Side-chain substitutions in a minibinder against ribosome-binding factor A

The target was ribosome-binding factor A from Gammaproteobacteria, a protein that assists maturation of the small ribosomal subunit. Its site combined a set of strands and their adjoining loops with a helix and tail near the C-terminus.

Target sequence: MAFREFTRSDRMSAQILRIVAVVVREEFEYDKELKHVAISDVDVSKDLSIATVYFNTLFPEYHQQALEVLKENAPFIRSIVAKKIRARRVPELRFVYDSSLERGANLEALISKARDSDPGLAEEE

Starting binder sequence: SILDRMVDLHEGIDKFSFDTQMIRARALKELAKDAIASGKYSEESTQAFKALRNMAKLKLLELDYRASQ

Backbone model:
């Protein structure tokens, strides 16, 4: 049985994911770079000091430009996160481009591994 | 299986009408989100669900972009 224990950092990761996704969509709706960004996942470190925020973009060739704008606005985005969560400490935000979706073969490999690891997911005829 | 349903929603999505793409992408996003949240699946399966969810998120963003042009 591969059930994952939910930790404090896992719960905070889910909270930050929801908040940051909304912030990017609403506060940067008209930003040339960030209007094309979707937040993929958030991973909060176990000591709750750093939140790694993974993102994708409609235009992968311009992901570096989007990364720069996210970095410039990280303190602002963090301030909104701080207002919306009631944690004692709010992690610093680090943005990372998620290149995993750029290749279709990667998705097929992930699906195959999923079917192999959970028998109930095996392909049915 | 729930994975087969996700794959079906994702497969060939670009060939459908705009409205059908919206419906399929929203359904895929919610289905994957619920599967992740359930905690019932292995780490390998959760990675596949996250990839499918994220592809659905990008498709929805693309459709919003196209609607704004």
């Amino acid at each position: 049985m591969a059930f994952r224990e939910f930790t404090r950092s896992d719960r905070m990761s889910a909270q930050i994911l929801r908040i940051v996704a909304v912030v990017v969509r609403e506060e940067f709706e008209y930003d040339k770079e960030l209007k094309h960004v979707a937040i993929s996942d958030v991973d909060v470190s176990k000591d709750l000091s750093i939140a790694t925020v993974y993102f994708n973009t409609l235009f992968p060739e311009y992901h570096q430009q989007a990364l720069e704008v996210l970095k410039e606005n990280a303190p602002f985005i963090r301030s909104i996160v701080a207002k919306k969560i009631r944690a004692r400490r709010v992690p610093e935000l680090r943005f990372v481009y998620d290149s995993s979706l750029e290749r279709g073969a990667n998705l097929e490999a992930l699906i195959s591994k999923a079917r192999d690891s959970d028998p109930g997911l095996a392909e049915e005829e | 299986s729930i994975l087969d349903r996700m794959v079906d929603l994702h497969e060939g999505i670009d060939k459908f009408s705009f409205d059908t793409q919206m419906i399929r992408a929203r359904a895929l996003k919610e289905l994957a989100k619920d599967a992740i949240a359930s905690g019932k699946y292995s780490e390998e399966s959760t990675q596949a669900f996250k990839a499918l969810r994220n592809m659905a998120k990008l498709k929805l963003l693309e459709l919003d972009y196209r609607a704004s042009q």

The 69-residue binder laid its third helix across the site, from target Ser117 at one end to target His36 and Phe59 at the other. Its first helix and the loop before helix 3 met the target's C-terminal region. Each variant was built on, and compared with, the best design so far, called the running best. All structures and outcomes were computed, not measured by experiment.

According to the model, p.Met55Leu + p.Asp64Glu likely enhanced binding. Both positions lay in binder helix 3. Leucine kept methionine's nonpolar contacts with target Leu101 and Leu107, using a less flexible side chain. Binder Asp64 had lacked a steady partner, whereas glutamate, longer by a methylene, formed a salt bridge with target Arg25. Either change could have helped, and both were carried forward.

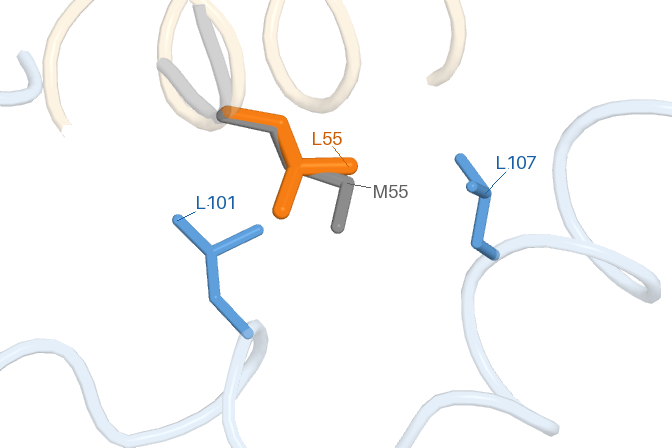
The site of p.Met55Leu beside target Leu101 and Leu107, with the old side chain gray, the new one orange and target residues blue. The close-ups each come from a single predicted structure, whose polar contacts are dashed; some don't hold up in repeat predictions, and the text doesn't count them.

For p.Ser45Ala + p.Asn54His, also in helix 3, predicted binding deteriorated relative to the running best. Alanine still touched target Ala114 but, lacking a hydroxyl, lost serine's hydrogen bonds to that residue's backbone and to target Asp118. Histidine made broader contact and bonded to target Asn56, but gave up asparagine's bond to the target Ser40 backbone. The lost hydrogen bonds may have outweighed the added packing.

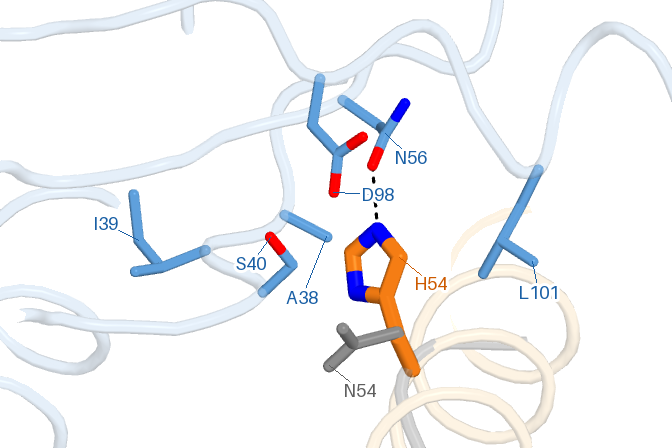
The site of p.Asn54His, with target Ala38, Ser40, Asn56 and Leu101.

With p.Leu3Gln + p.Gly39Phe, the expected affinity was compromised. In binder helix 1, Leu3 had rested against target Leu121, whereas polar glutamine only grazed target Ala114, Arg115 and Asp118. In the binder loop, phenylalanine reached target Phe6, where glycine had made no steady contact. Losing the leucine pairing plausibly cost more than the ring supplied.

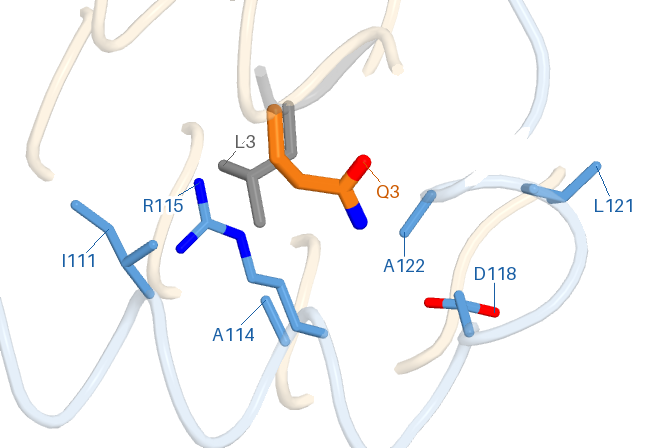
The site of p.Leu3Gln, with target Ala114, Arg115, Asp118 and Leu121.

Modelled affinity after p.Ile2Asn + p.Lys50Arg stood below that of the running best. Isoleucine in binder helix 1 had only brushed target Leu121, and asparagine found no steady partner. In helix 3, arginine preserved lysine's salt bridge with target Asp41, and binder Arg53 gained one to the same residue. These contacts did not readily explain the decline.

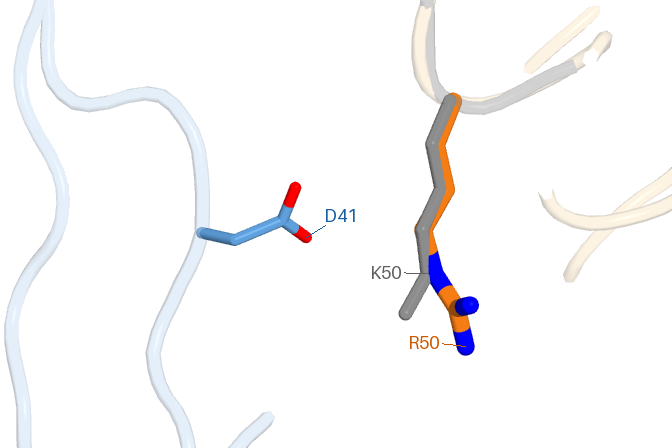
The site of p.Lys50Arg, with target Asp41.

When p.Ser42Ala + p.Arg53Leu was introduced, predicted binding went down. Alanine in the binder loop retained a backbone hydrogen bond to target Asp118 but could not replace the one from serine's hydroxyl. Leucine in helix 3 lost arginine's bond to the target Ser40 backbone, and binder Ser45 also let go of the target Ala114 backbone. A little new packing elsewhere apparently did not compensate.

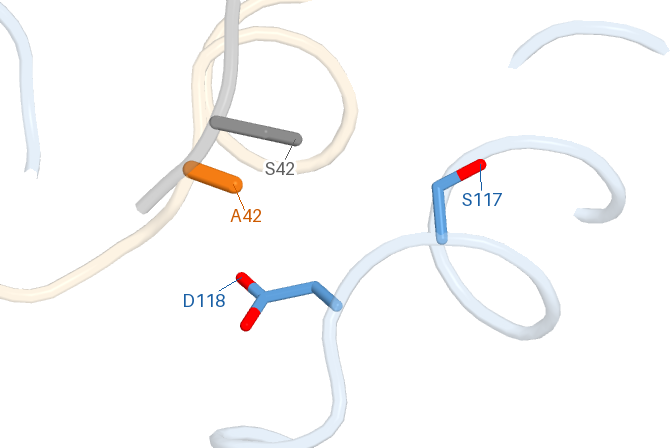
The site of p.Ser42Ala, with target Ser117 and Asp118.

The model indicated that p.Ser1Asp + p.Asn54Gln likely diminished binding. At the binder's N-terminus, aspartate kept serine's contact with target Leu121, adding a salt bridge to target Arg115 and a bond to the target Ala122 backbone. Glutamine traded the backbone bond to target Ser40 for bonds to target Ala38 and Asn56. As with histidine at position 54, binder Leu58 lost contact with target Thr57, suggesting that a larger residue there disturbed the neighboring fit.

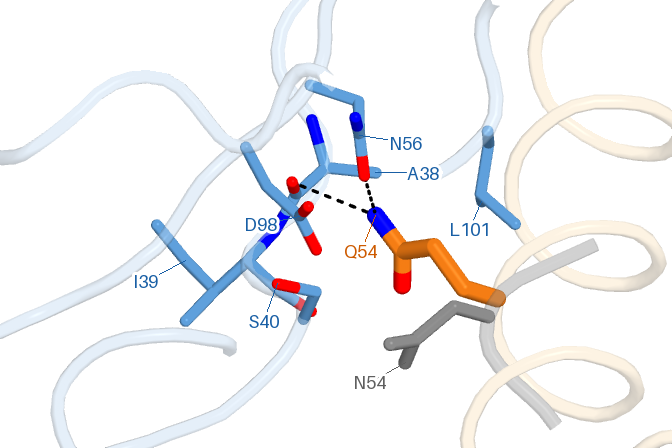
The site of p.Asn54Gln, with target Ala38, Ser40, Asn56 and Leu101.

With p.Ala37Phe + p.Gly39Lys, computed binding remained essentially unchanged. Phenylalanine in binder helix 2 only skimmed target Phe6, as alanine had. Lysine in the loop lay against the same ring, a contact glycine had lacked, but this brought no evident net benefit. The running best was retained.

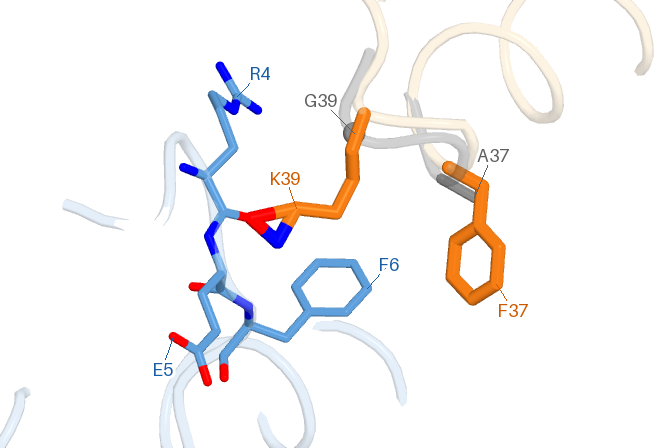
The sites of p.Ala37Phe and p.Gly39Lys, with target Arg4, Glu5 and Phe6.

For p.Ser45Lys + p.Leu58Asp, predicted affinity was severely compromised. The model could not place this variant on the target with confidence, so no new contacts could be assigned. Lysine may have been too long for serine's niche beside target Ala114 and Asp118. Aspartate put a charge where leucine had nestled against target Asn56, Thr57 and Leu58, and burying it would probably have been costly.

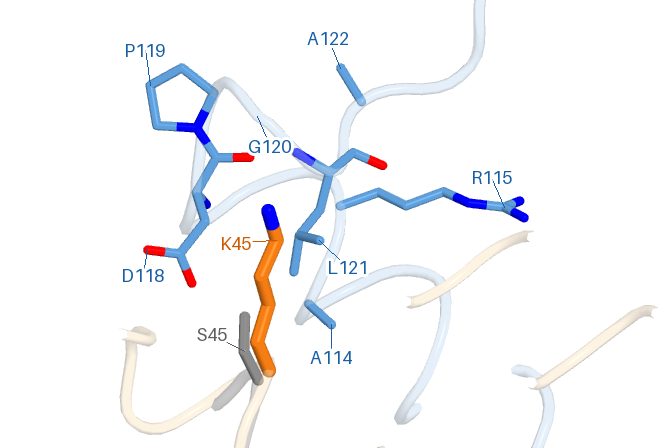
The site of p.Ser45Lys, laid onto the earlier design's pose, with target Ala114, Arg115, Asp118 and Leu121.

After p.Gly39Ala + p.Ala48Met, expected affinity stood far below that of the running best. Alanine in the binder loop made only glancing contact with target Phe6. In helix 3, Ala48 had sat against target Leu110, and methionine extended to target Leu107 and Ile111 as well. Added contacts alone could not explain such a loss, although methionine may have crowded a closely fitted pair of helices.

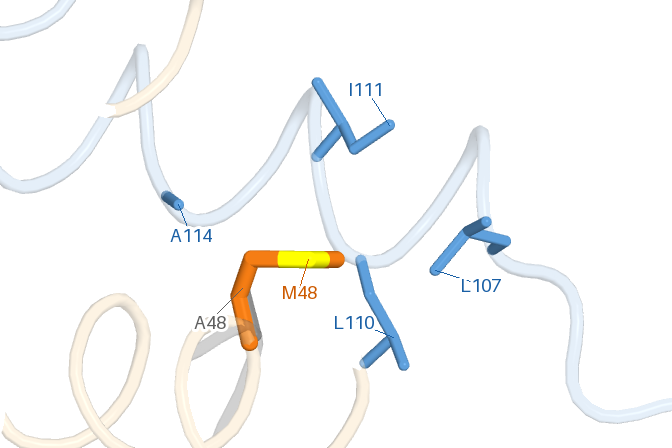
The site of p.Ala48Met, with target Leu107, Leu110, Ile111 and Ala114.

On introducing p.Val7Ile + p.Ala51Ser, modelled binding went down. Isoleucine in binder helix 1 met target Ile111 just as valine had. Serine in helix 3, like alanine, lay at the fringe of target Leu101, Leu107 and Leu110. The unchanged contacts offered no explanation, though a hydroxyl among leucines may have been poorly accommodated.

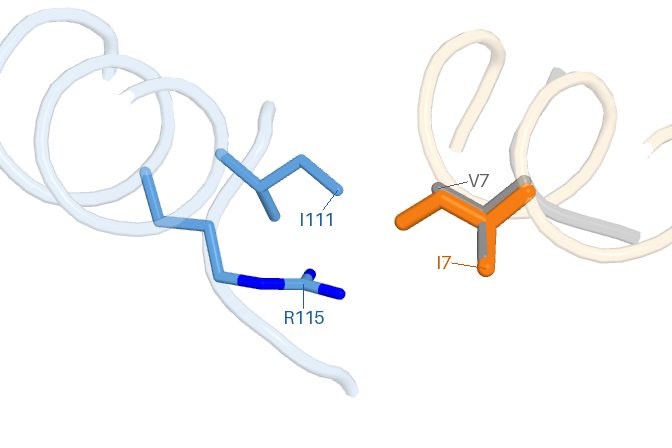
The site of p.Val7Ile, with target Ile111 and Arg115.

By the model's account, p.Ser1Asn + p.Leu52Phe likely enhanced binding. Asparagine retained serine's packing against target Leu121 and added hydrogen bonds to the backbones of target Leu121 and Ala122. In helix 3, phenylalanine spanned target Leu107 and Ile111, where leucine had reached only Leu107, although binder Val7 lost its own contact with Ile111. A neutral amide suited the tail's backbone and a ring suited the nonpolar helix face, so either could have contributed. This variant became the running best.

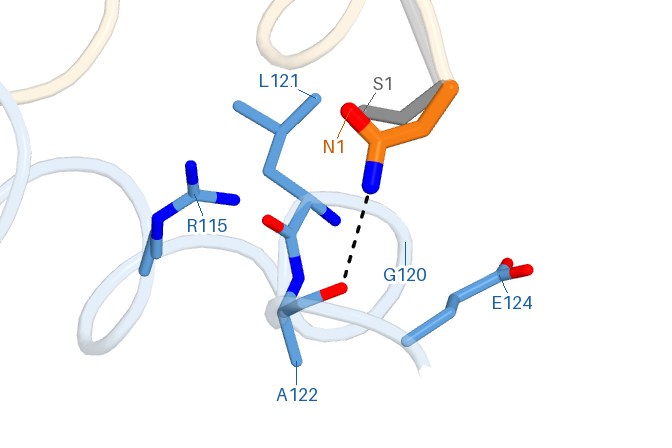
The site of p.Ser1Asn, with target Arg115, Leu121, Ala122 and Glu124.

For p.Arg53Leu + p.Leu58Phe, predicted binding deteriorated sharply. Leucine at binder position 53 again lost the bond to the target Ser40 backbone. Phenylalanine kept leucine's partners, target Asn56, Thr57 and Leu58, but other contacts along helix 3 gave way: binder Lys50 with target Asp41, binder Lys57 with the target Ile39 backbone, and binder Leu61 with target His36. The lost anchor, the bulkier ring or both may have unseated the helix.

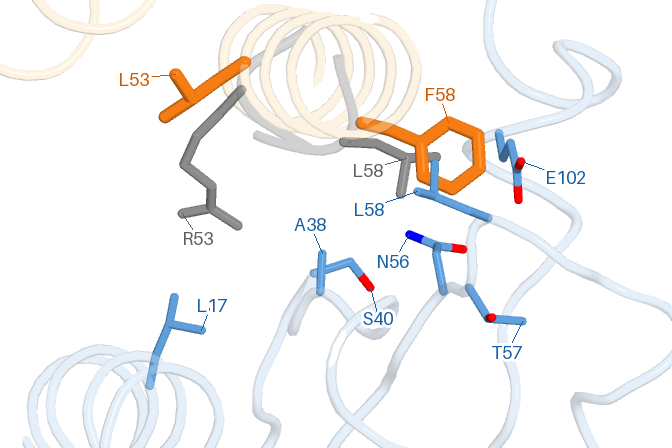
The sites of p.Arg53Leu and p.Leu58Phe, with target Ser40, Asn56, Thr57 and Leu58.

With p.Asn1Asp + p.Tyr41Phe, the computed affinity was heavily compromised. Aspartate lost asparagine's backbone bonds to the target tail and brought a negative charge close to target Glu125. In the binder loop, phenylalanine kept tyrosine's contact with target Leu121 but not with Asp118, and binder Phe49 also parted from target Leu121. Repulsion and looser packing around the tail were both plausible causes.

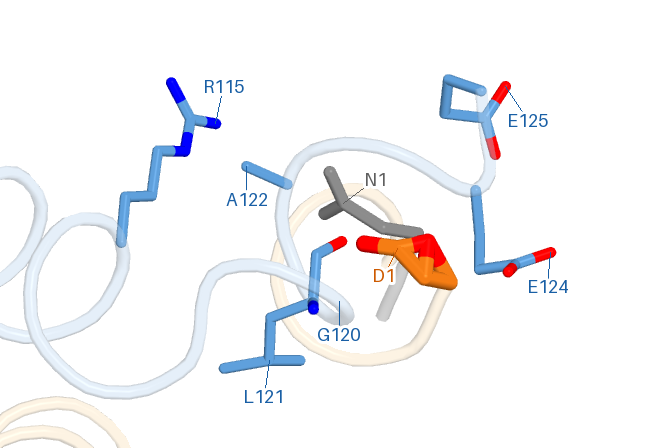
The site of p.Asn1Asp, with target Leu121, Ala122, Glu124 and Glu125.

Predicted affinity after p.Lys50Leu + p.Leu58Phe stood far below that of the running best. The binder shifted on the target. Leucine at position 50 could not maintain the salt bridge with target Asp41 and lay against target Tyr54 and Asp98 instead. Phenylalanine had no steady partner, and binder Arg53 and Asn54 both lost their bonds to the target Ser40 backbone. The new contacts of the shifted arrangement seemed a poor exchange for these anchors.

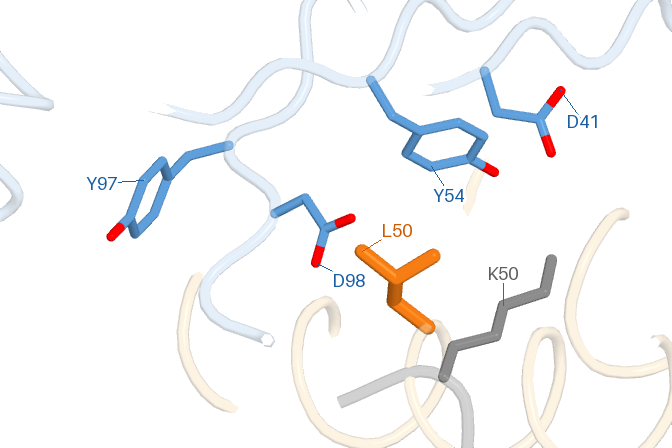
The site of p.Lys50Leu, with target Asp41, Tyr54 and Asp98.

When p.Gly39Phe + p.Gln47Arg was introduced, predicted binding went up. Phenylalanine filled out the binder loop against target Arg4 and Phe6, both well suited to an aromatic neighbor. Arginine in helix 3, like glutamine, scarcely reached target Leu110. Elsewhere, binder Val7 regained target Ile111 and binder Lys50 settled against target Asp41. The ring was the more visible addition, hinting that its earlier pairing with p.Leu3Gln had masked a benefit, but it was never tested alone. Both substitutions were carried forward.

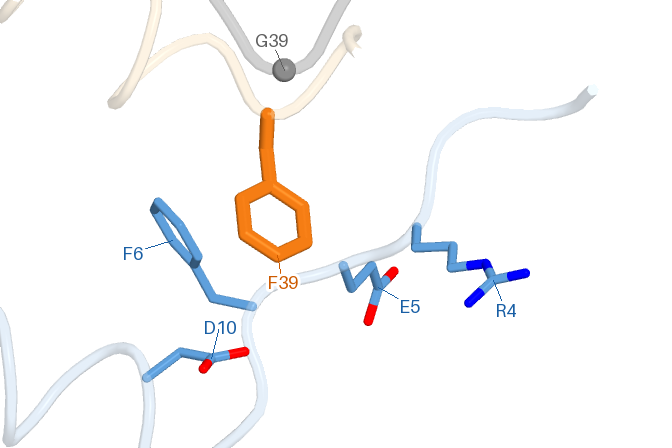
The site of p.Gly39Phe, with target Arg4 and Phe6.

The model suggested that p.Asp4Glu + p.Ser45Gln greatly diminished binding. Glutamate in binder helix 1 preserved the salt bridge with target Arg115. Glutamine still bonded to target Asp118 but lost serine's bond to the target Ala114 backbone. Binder Asn1 also lost its backbone bonds to the tail, and binder Tyr41 left target Asp118. Together with the alanine and lysine variants, this implied that position 45 needed both small size and a hydroxyl.

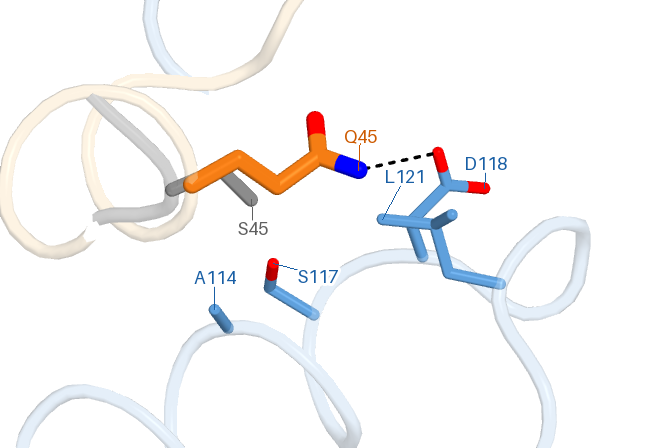
The site of p.Ser45Gln, with target Ala114, Ser117, Asp118 and Leu121.

For p.Phe49Gln + p.Lys50Glu, neighbors in helix 3, expected binding deteriorated markedly. Glutamine lost phenylalanine's contact with target Leu121, and glutamate replaced the salt bridge to target Asp41 with a like-charge encounter. Binder Leu3, Tyr41 and Ser45 also lost packing against the target's C-terminal region. The variant probably suffered from both repulsion and the loosening of a nonpolar cluster.

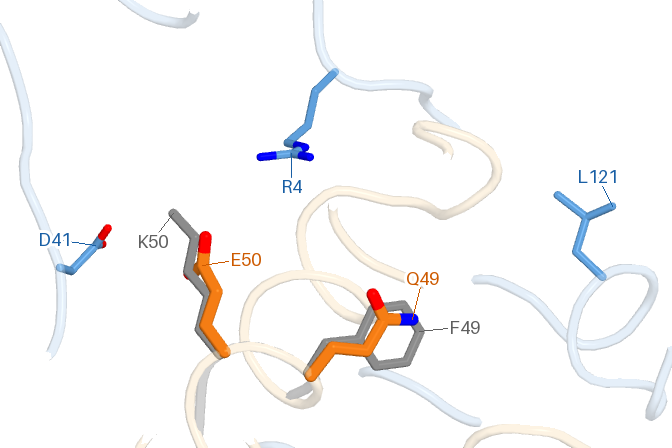
The sites of p.Phe49Gln and p.Lys50Glu, with target Arg4, Asp41 and Leu121.

With p.Arg47Leu + p.Leu58Arg, modelled affinity was compromised. Binder position 47 remained marginal to target Leu110. Arginine at position 58 abandoned leucine's contacts with target Asn56, Thr57 and Leu58 and lay against target Leu101 instead, suggesting that a long, charged side chain did not fit the original niche.

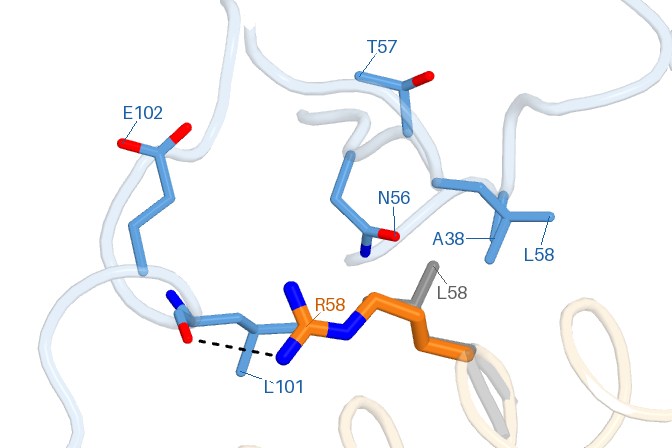
The site of p.Leu58Arg, with target Asn56, Thr57, Leu58 and Leu101.

The overall best design carried p.Ser1Asn + p.Gly39Phe + p.Gln47Arg + p.Leu52Phe + p.Met55Leu + p.Asp64Glu. It was predicted to bind far better than the starting binder, and its interface was modelled with confidence.

Final binder sequence: NILDRMVDLHEGIDKFSFDTQMIRARALKELAKDAIASFKYSEESTRAFKAFRNLAKLKLLELEYRASQ

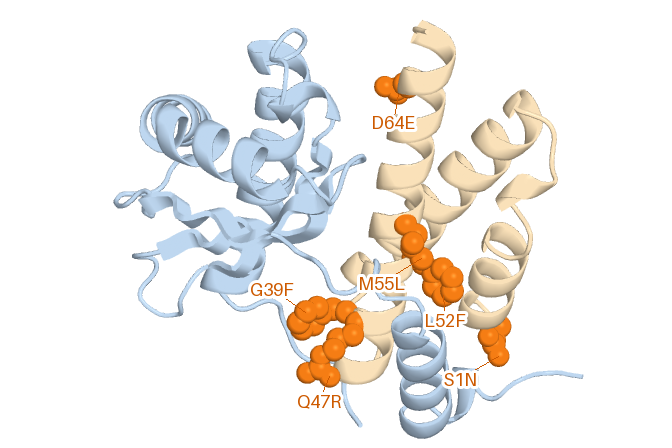
The whole final complex, with the target pale blue, the binder pale orange and side chains that differ from the start shown as orange spheres.

Because substitutions came in pairs, preferences at single positions remained inferences. Along the target's C-terminal helix and tail, the predictions favored nonpolar cover: binder Phe52 and Leu55 over target Leu101, Leu107 and Ile111, a small Ala48 against target Leu110, and binder Leu3, Tyr41 and Phe49 around target Leu121. They also favored small hydroxyl side chains at binder positions 42 and 45 for target Asp118, and a neutral amide at position 1 for the tail's backbone.

Across the strands and loops, the predictions favored binder Lys50 opposite target Asp41, binder Arg53 and Asn54 on the target Ser40 backbone, and leucine at binder position 58 against target Asn56, Thr57 and Leu58. At the edges, they favored binder Glu64 reaching target Arg25 and binder Phe39 against target Arg4 and Phe6. They disfavored acidic residues at binder positions 1 and 50, larger side chains at 45, 48 and 54, charged or aromatic ones at 58, and giving up hydrogen bonds to the target backbone for extra packing.